# Nanobody mutations against a DUF3572 family protein

The target is a DUF3572 family protein from Rhodobacterales.

Target sequence: MKKEIAQEKAIAALVWLSSDDALTGQFLGASGLSVEDMRAAIAKGDHGFLSAVVEFISQDDAWVVEAAGAIGLTPDEFVTLRQVMLGRSATHWT

Starting nanobody (VHH), numbered sequentially: EVQLVESGGGLVQPGGSLRLSCAASGFTSPGAIIAWFRQAPGKEREGVSGIVLLIGLTYYADSVKGRFTISSDNAKNTVYLQMNSLRPEDTAVYYCARGGPLSFDQILRSGAAYWGKGTLVTVSS

Modelled complex:
């Protein structure tokens, strides 16, 4: 999965999450991000917070299945998305 | 109940400007995407511009890029389409839609998308 496609799919996952107020609130609470922080990052071209979206969804298998279906991925492809997003966010190598 | 109401259409000369509004009501969340579509007589409905409400990310069809600007006022639950440098080929009924997926094709195909009734824009001498 190319990095550009992964970024598009991560945005689509955020869109899916944002359609549910309870889930959005859980994400904001767990990540410590605010809507204002995310908007400011987007205005600067900084998409780094998108890894937090994918990580949050990945903690629950049912969320993974639902989000993957909504954005046109299989659950396995969602796992691949997570791996790409982790590599993009990391500042060090393994 | 979820409703989308477009306004601001009218008759304008080539090179002129209009600002369309899409007022949303009945939503319990910040929503996902509000997008503008247009349909000219005898043509298929096409995507124009969209905005991801939660993060303010915008996108445009190539035919309107640089001329049209989408924005939102979340306090008023309203999305705007500022249309500058209008051309006769921009003549269409403009619709706003609310959907989950990012792609215009997914919004058009989804039975879950919410649509307004449209506002007519005529660009003519």
């Amino acid at each position: 999965m190319k990095k550009e496609i992964a970024q598009e799919k991560a945005i689509a996952a955020l869109v899916w999450l944002s359609s549910d107020d309870a889930l959005t609130g859980q994400f904001l609470g767990a990540s410590g991000l605010s809507v204002e922080d995310m908007r400011a990052a987007i205005a600067k071209g900084d998409h780094g917070f998108l890894s937090a979206v994918v990580e949050f969804i990945s903690q629950d298998d049912a969320w993974v299945v639902e989000a993957a279906g909504a954005i046109g991925l299989t659950p396995d492809e969602f796992v691949t998305l997570r791996q790409v997003m982790l590599g993009r966010s990391a500042t060090h190598w393994t | 109940e979820v409703q989308l109401v477009e306004s601001g259409g009218g008759l304008v000369q080539p090179g002129g400007s209009l600002r369309l509004s899409c007022a949303a009501s009945g939503f319990t969340s910040p929503g996902a995407i509000i997008a503008w579509f247009r349909q000219a007589p005898g043509k298929e409905r096409e995507g124009v511009s969209g905005i991801v409400l939660l993060i303010g990310l915008t996108y445009y069809a190539d035919s309107v890029k640089g001329r049209f600007t989408i924005s939102s006022d979340n306090a008023k639950n309203t999305v705007y389409l500022q249309m500058n440098s209008l051309r006769p080929e921009d003549t269409a009924v403009y619709y706003c839609a609310r959907g989950g997926p990012l792609s215009f094709d997914q919004i058009l195909r989804s039975g879950a998308a919410y649509w307004g009734k449209g506002t007519l824009v005529t660009v003519s001498s």

All structures and binding outcomes here are computer predictions, and none comes from an experiment.

## V52->A, I55->V

Both mutations shorten aliphatic side chains in CDR2. The parent, here the starting design, has no reliable placement on the target, so neither residue has known contacts. Computed binding goes down and the parent stays. The mutant cannot be placed reliably either, which leaves the drop unexplained.

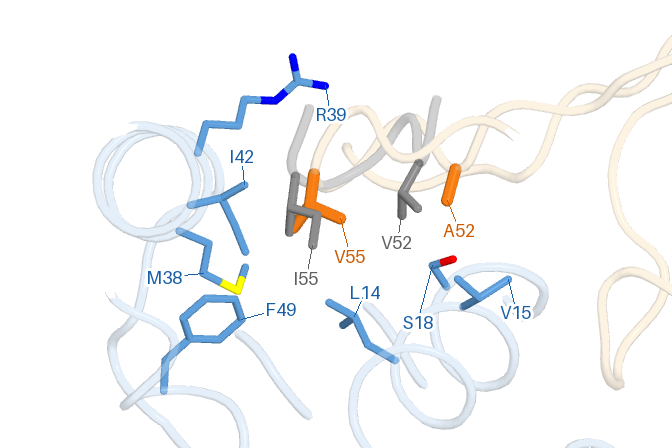
I55->V and V52->A near target L14, V15, M38 and I42, with old side chains in gray, new ones in orange and target residues in blue. The close-ups each come from a single predicted structure, whose polar contacts are dashed; the text follows the consensus of the predictions, so the two can differ.

## T28->R, L53->E, L54->N, G100->F

CDR1 gains a positive charge, two CDR2 leucines turn polar, and a CDR3 glycine becomes aromatic. None of the old residues has an assignable partner. The mutant is dropped because computed binding falls, and its position is too uncertain to suggest why.

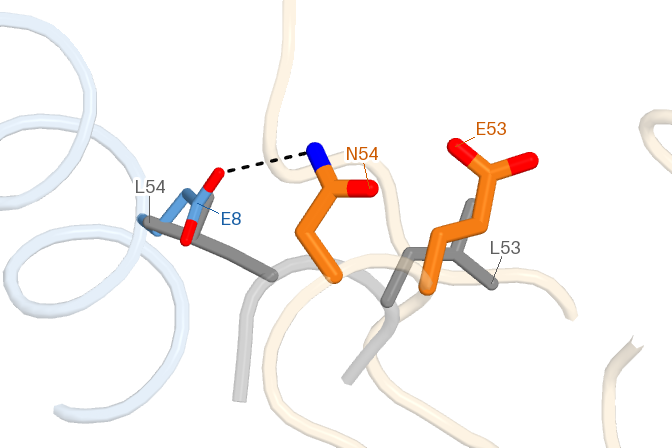
L54->N and L53->E with target E8, the old binder overlaid on the new pose.

## L53->F, G56->I, L57->Y, P101->I

This set adds bulk at three CDR2 positions and removes a CDR3 proline, again with no parent contacts to go on. Computed binding declines, so the parent is kept. The larger, mostly hydrophobic side chains do not produce a defined binding mode.

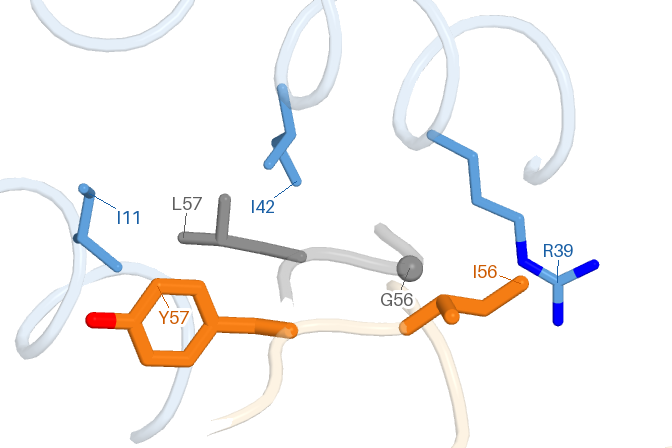
L57->Y and G56->I beside target I11, R39 and I42.

## L53->M, L54->F, G56->D

Within CDR2, whose contacts are still undefined, two leucines become other hydrophobic residues and a glycine becomes acidic. Computed binding goes down and nothing is retained. Without a trustworthy complex, no single mutation can be blamed.

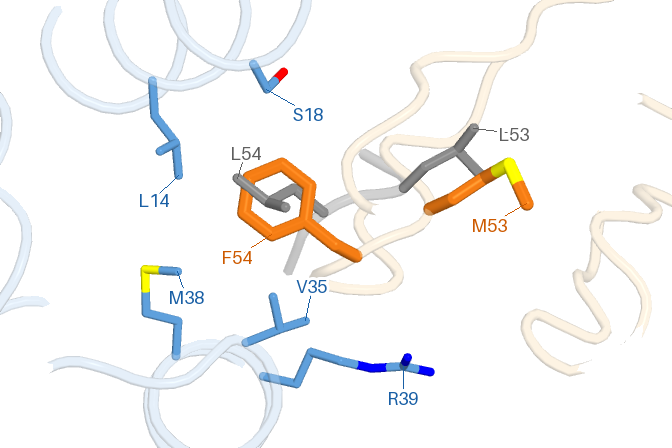
L54->F and L53->M with target L14, S18, V35, M38 and R39.

## L54->D, L102->F

Two leucines with no established partners are replaced, by aspartate in CDR2 and phenylalanine in CDR3. The pair lowers computed binding and is discarded. The placement remains doubtful and offers no explanation.

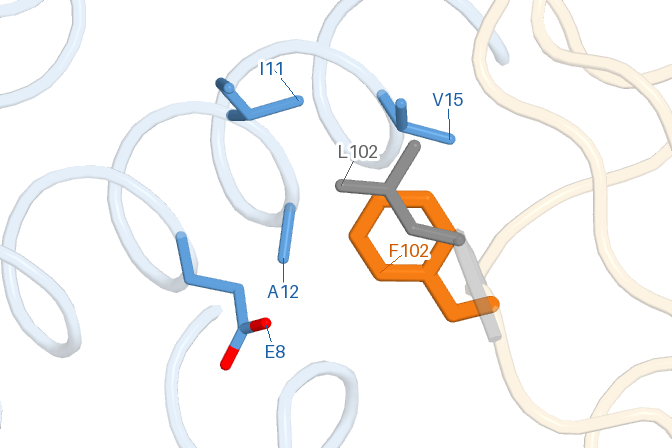
L102->F near target E8, I11, A12 and V15.

## T28->I, A32->Q, I55->R, L57->V

Two CDR1 side chains grow, while CDR2 takes on an arginine and a shorter residue at 57. What the old residues touch is unknown. Computed binding drops, again with no dependable structure to interpret, and the starting design remains the parent.

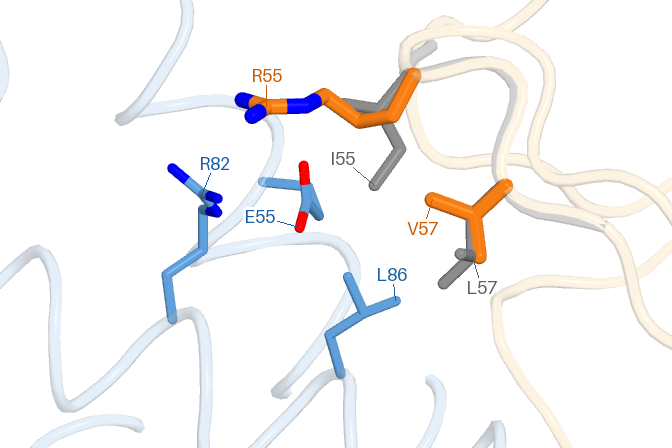
I55->R and L57->V with target E55, R82 and L86, the old binder superposed on the new pose.

## L102->S, S103->L

A neighbouring leucine and serine in CDR3, neither with defined contacts, trade places. Computed binding goes up, and this mutant becomes the parent.

The nanobody now has a well-defined position on the target's helices. Yet binder S102 only grazes target A70 and L103 has no consistent partner, so their own contacts do not explain the gain. The swap may instead favor a CDR3 shape that presents the flanking P101 and F104 to the target.

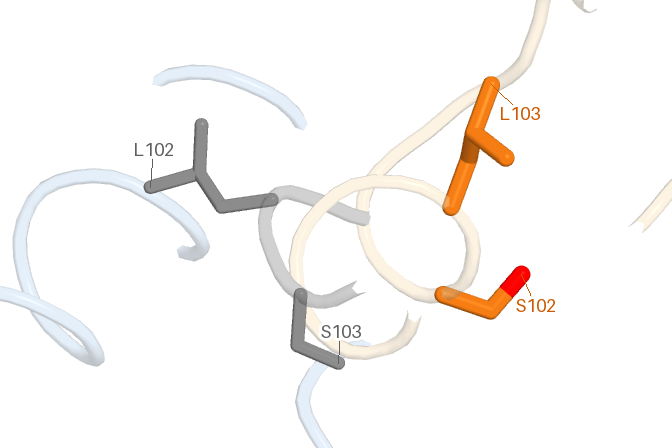
L102->S and S103->L, with the old binder overlaid on the new pose and no target residue near enough to draw.

## G100->S, L108->P

In the parent's CDR3, G100 lightly touches target V15 and L108 rests against target E8. With serine and proline in their places, computed binding goes down, and neither is kept. The defined pose is lost too. Removing a glycine and adding a proline both restrict the backbone, which may disturb this version of the loop.

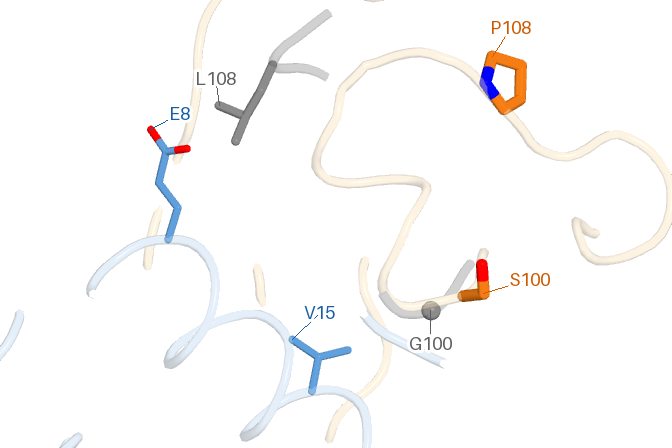
G100->S and L108->P with target E8 and V15.

## L53->Q, D105->W, L108->Y

Binder L53 hydrogen-bonds through its backbone to target R39, D105 brushes target K9, and L108 lies against target E8. The three mutations bring computed binding down, so the parent stands. The mutant has no reliable placement. Two new aromatic rings might crowd CDR3, but there are no contacts to confirm this.

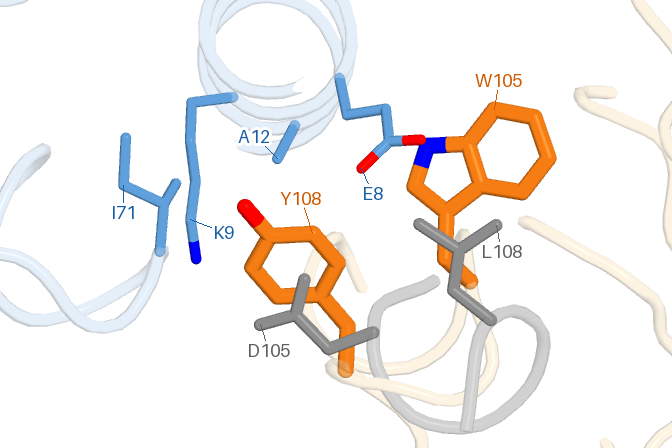
D105->W and L108->Y near target E8, K9, A12 and I71, the mutant overlaid on the parent's pose.

## V52->I, L54->E, L57->H

These mutations alter three hydrophobic CDR2 residues. V52 meets target V15, L54 sits against target S18 and V35 while its backbone bonds to R39, and L57 covers target I11 and I42.

Computed binding falls sharply and the mutant is rejected. It no longer settles into a clear pose, plausibly because glutamate and histidine are poor substitutes for leucines on a largely nonpolar surface.

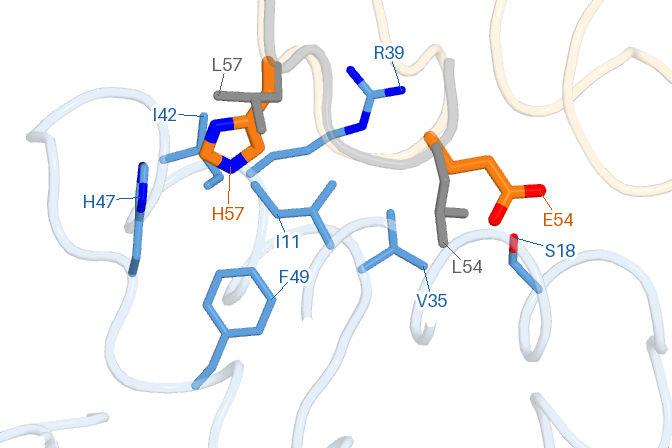
L54->E and L57->H with target I11, S18, V35, R39 and I42, the mutant superposed on the parent's pose.

## L57->M, P101->Y

Binder L57 contacts target I11 and I42, and binder P101 nestles among target V15, W16, A70 and I71. Replacing them sends computed binding down, and the parent is unchanged. The placement becomes uncertain. Tyrosine may fit poorly where the compact proline ring sits, although the more flexible methionine could also contribute.

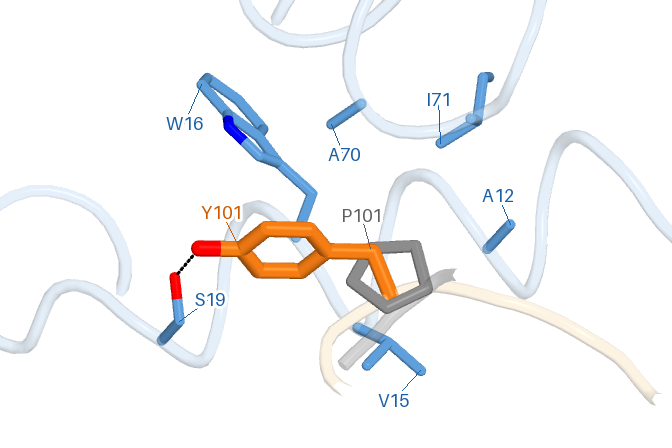
P101->Y among target A12, V15, W16, S19, A70 and I71.

## I55->V, G56->D, F104->W

In the parent, I55 packs against target L14, M38 and I42, G56 just reaches target R39, and F104 lies over target E8, I11 and A12. Computed binding rises, and all three mutations pass into the new parent.

Binder D56 forms a salt bridge with target R39. V55 keeps the isoleucine's partners and adds target F49, while W104 covers target I11 and A12 but not E8. Binder L54 loses its contact with target V35. The new charge pair is an appealing explanation, though it is not tested alone.

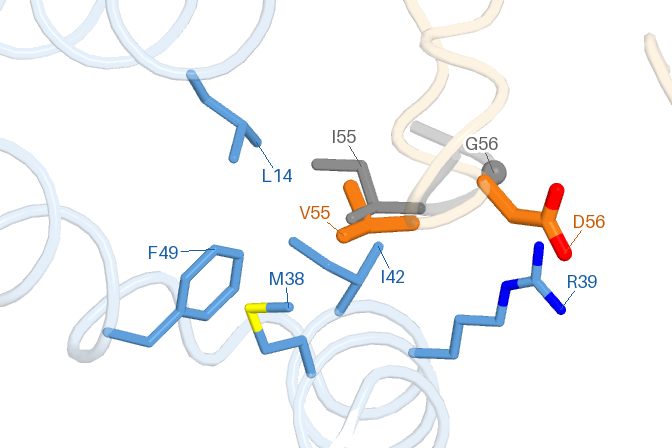
I55->V and G56->D with target L14, M38, R39, I42 and F49.

## V52->A, L57->V, S110->A

Three binder side chains shrink. V52 touches target V15, L57 touches target I11, I42 and H47, and S110 has no regular partner. Computed binding goes down, so none is carried forward.

The nanobody shifts. A52 still meets target V15, and V57 exchanges target H47 for V15. Binder L54 regains target V35 and binder L103 reaches V15 and W16, but V55 leaves target M38 and I42, and P101 leaves target V15. The smaller side chains may let the binder slide out of a better packing arrangement.

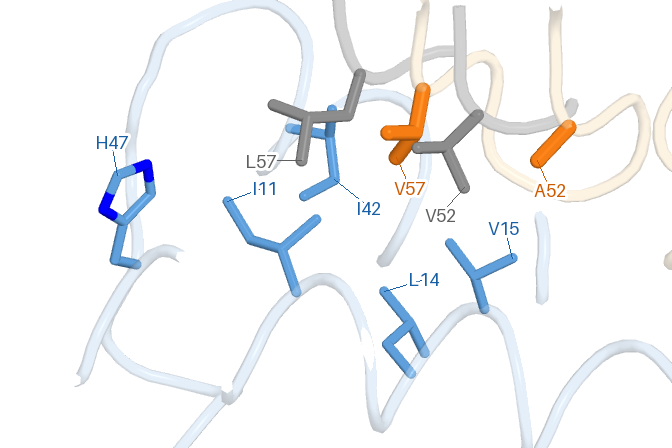
L57->V and V52->A near target I11, L14, V15, I42 and H47.

## P30->Q, L53->E, P101->F, D105->V

The parent's P30 skims target D21, and its L53 backbone bonds to target R39. P101 occupies the hydrophobic patch around target W16, and D105 forms a salt bridge with target K9.

A large drop in computed binding rules this mutant out, and no dependable pose remains. As with tyrosine earlier, an aromatic ring at 101 may be too bulky, but the three accompanying mutations leave the cause open.

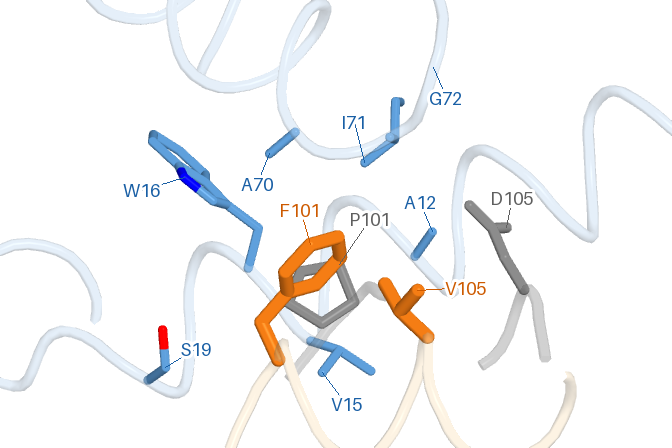
P101->F and D105->V with target A12, V15, W16, A70 and I71.

## P30->S, V55->I, D56->G, G100->R

Two CDR2 positions revert: V55, which contacts target L14, M38, I42 and F49, and D56, which pairs with target R39. Binder P30 and G100 make only glancing contact with target D21 and V15, respectively. Computed binding decreases and the parent is retained.

The S30 backbone gains a hydrogen bond to target S18, and binder L54 recovers target V35. However, the salt bridge to R39 disappears, I55 misses target F49, and R100 finds no lasting partner. Binder P101 and L108 also lose target A70 and E8, respectively. The result is consistent with a useful role for D56, though looser CDR3 packing may matter too.

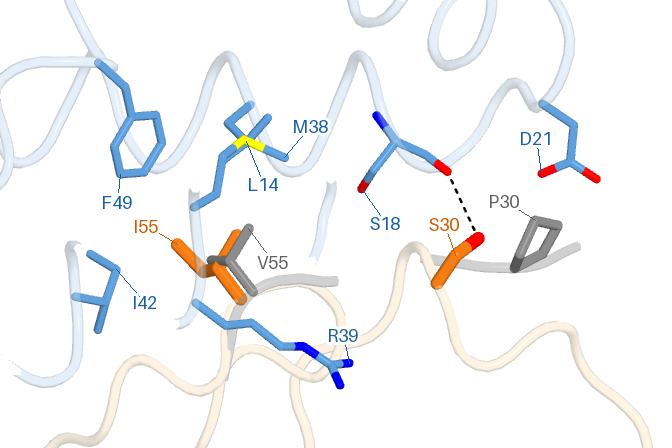
V55->I and P30->S with target L14, S18, D21, M38, I42 and F49.

## I33->L, L54->W, L57->P, D105->N

Binder I33 leans on target V15, and L54 touches target S18 while its backbone bonds to R39. L57 spans target I11, I42 and H47, and D105 pairs with target K9.

Computed binding goes down steeply, and the set is discarded. The mutant cannot be positioned with confidence. A bulky tryptophan and a backbone-constraining proline could together distort CDR2, and the charge that pairs with target K9 is gone as well.

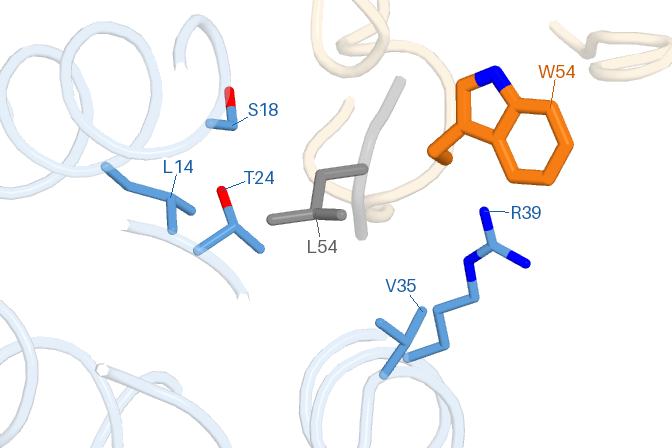
L54->W near target L14, S18, T24, V35 and R39, the mutant overlaid on the parent's pose.

## L53->V, R109->K

Binder L53 bonds to target R39 through its backbone, and binder R109 sits near the similarly charged target K9. Computed binding holds about level, and the parent stays.

V53 makes the same hydrogen bond, as expected of an interaction that needs no side-chain atoms. K109 has no persistent contact with the target, so easing the apparent repulsion brings no evident benefit in this pairing.

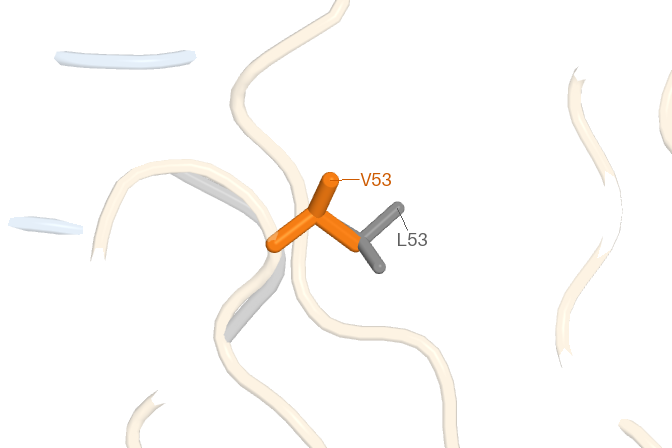
L53->V, with no target residue close enough to show.

## V55->I, D105->P, L108->P, A113->D

The parent's V55 sits among target L14, M38, I42 and F49. In CDR3, D105 pairs with target K9, L108 contacts target E8, and A113 has no stable partner. Computed binding goes up by a wide margin, making this mutant the parent.

I55 retains the valine's partners. P105 gives up the salt bridge and packs against target E8, while P108 and D113 make no lasting contact. Elsewhere, binder L54 gains target L14 and V35, and binder W104 gains target E8.

The prolines may hold CDR3 in a shape that seats both loops better, but no one mutation can take the credit. L108->P and V55->I each appear in an earlier mutant with lower computed binding, so their value may depend on the surrounding residues.

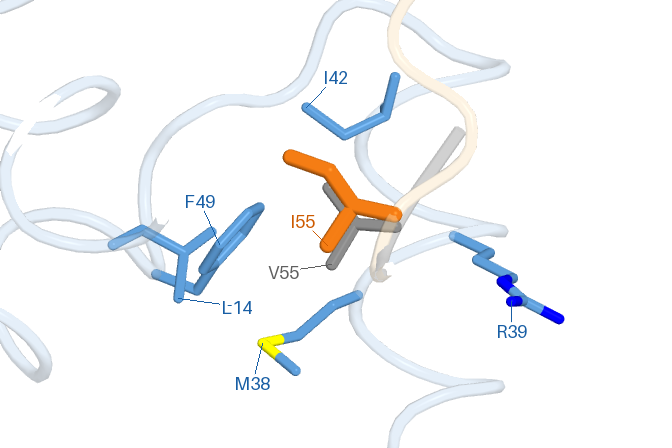
V55->I among target L14, M38, R39, I42 and F49.

## G31->N, L57->V, P105->L

Binder G31 makes a backbone hydrogen bond to target S18, L57 packs against target I11 and I42, and P105 rests on target E8. Computed binding plunges, and the parent is kept.

N31 touches target S18 and bonds to its backbone, but binder S29 loses its own bond to that backbone. V57 keeps only target I42, and L105 has no steady partner. Binder L54 and D56 also stop packing against target S18 and R39, respectively. Asparagine may displace its neighbours around S18, while the other two mutations probably thin the packing at target I11 and E8.

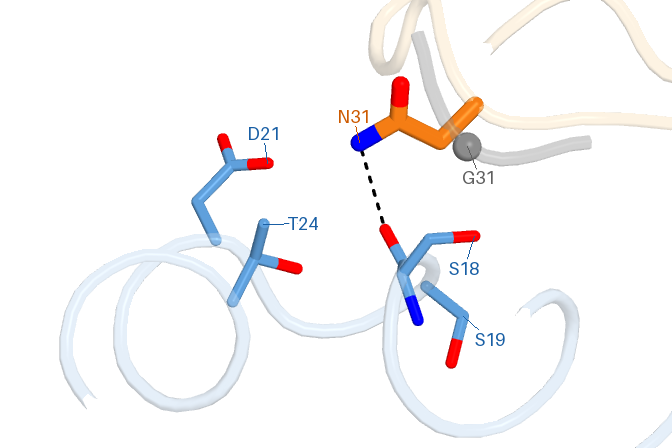
G31->N beside target S18, S19, D21 and T24.

## G56->D, L102->S, S103->L, F104->W, D105->P, L108->P and A113->D together

The best design overall carries these seven mutations, with position 55 back at its original isoleucine. Its computed binding is far above that of the starting design, and its interface is predicted with confidence.

Final sequence: EVQLVESGGGLVQPGGSLRLSCAASGFTSPGAIIAWFRQAPGKEREGVSGIVLLIDLTYYADSVKGRFTISSDNAKNTVYLQMNSLRPEDTAVYYCARGGPSLWPQIPRSGADYWGKGTLVTVSS

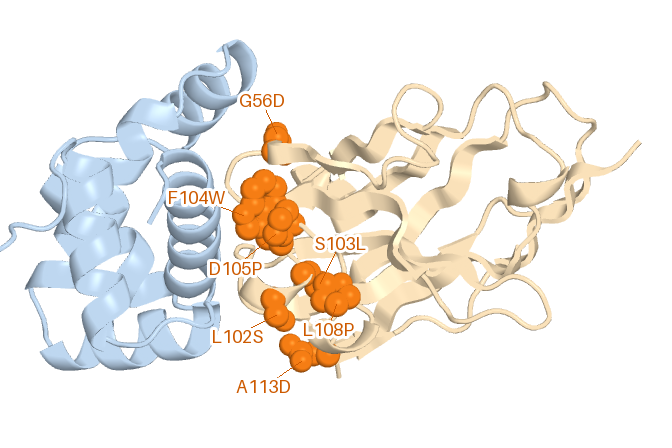
The whole final complex, with the target in pale blue, the binder in pale orange and side chains that differ from the start as orange spheres.

The predictions favor a binder that covers the target's nonpolar helical surface with aliphatic side chains. Binder I33 and V52 meet target V15. L54 and I55 share target L14 and M38, with L54 also reaching V35 and I55 reaching I42 and F49, while L57 covers target I11 and I42. In CDR3, the favored arrangement has a compact P101 beside target W16, A70 and I71, an aromatic W104 over target E8, I11 and A12, and P105 against E8. The S102 and L103 pair seems to help indirectly, perhaps through loop shape.

Polar contacts border this core. An acidic residue at binder position 56 pairs with target R39, which also bonds to the binder backbone at 53 and 54. Position 53 appears to accept valine as readily as leucine. Small CDR1 residues, S29 and G31, hydrogen-bond to target S18, with S29 also bonding to target D21, and W104 bonds to the backbone of target E8.

The predictions argue against polar or aromatic residues at binder position 54, larger residues at 31 or 101, and replacing V52, L57 or G100. Every mutant with such a change has lower computed binding, although each carries other mutations too, so these cautions rest on combinations.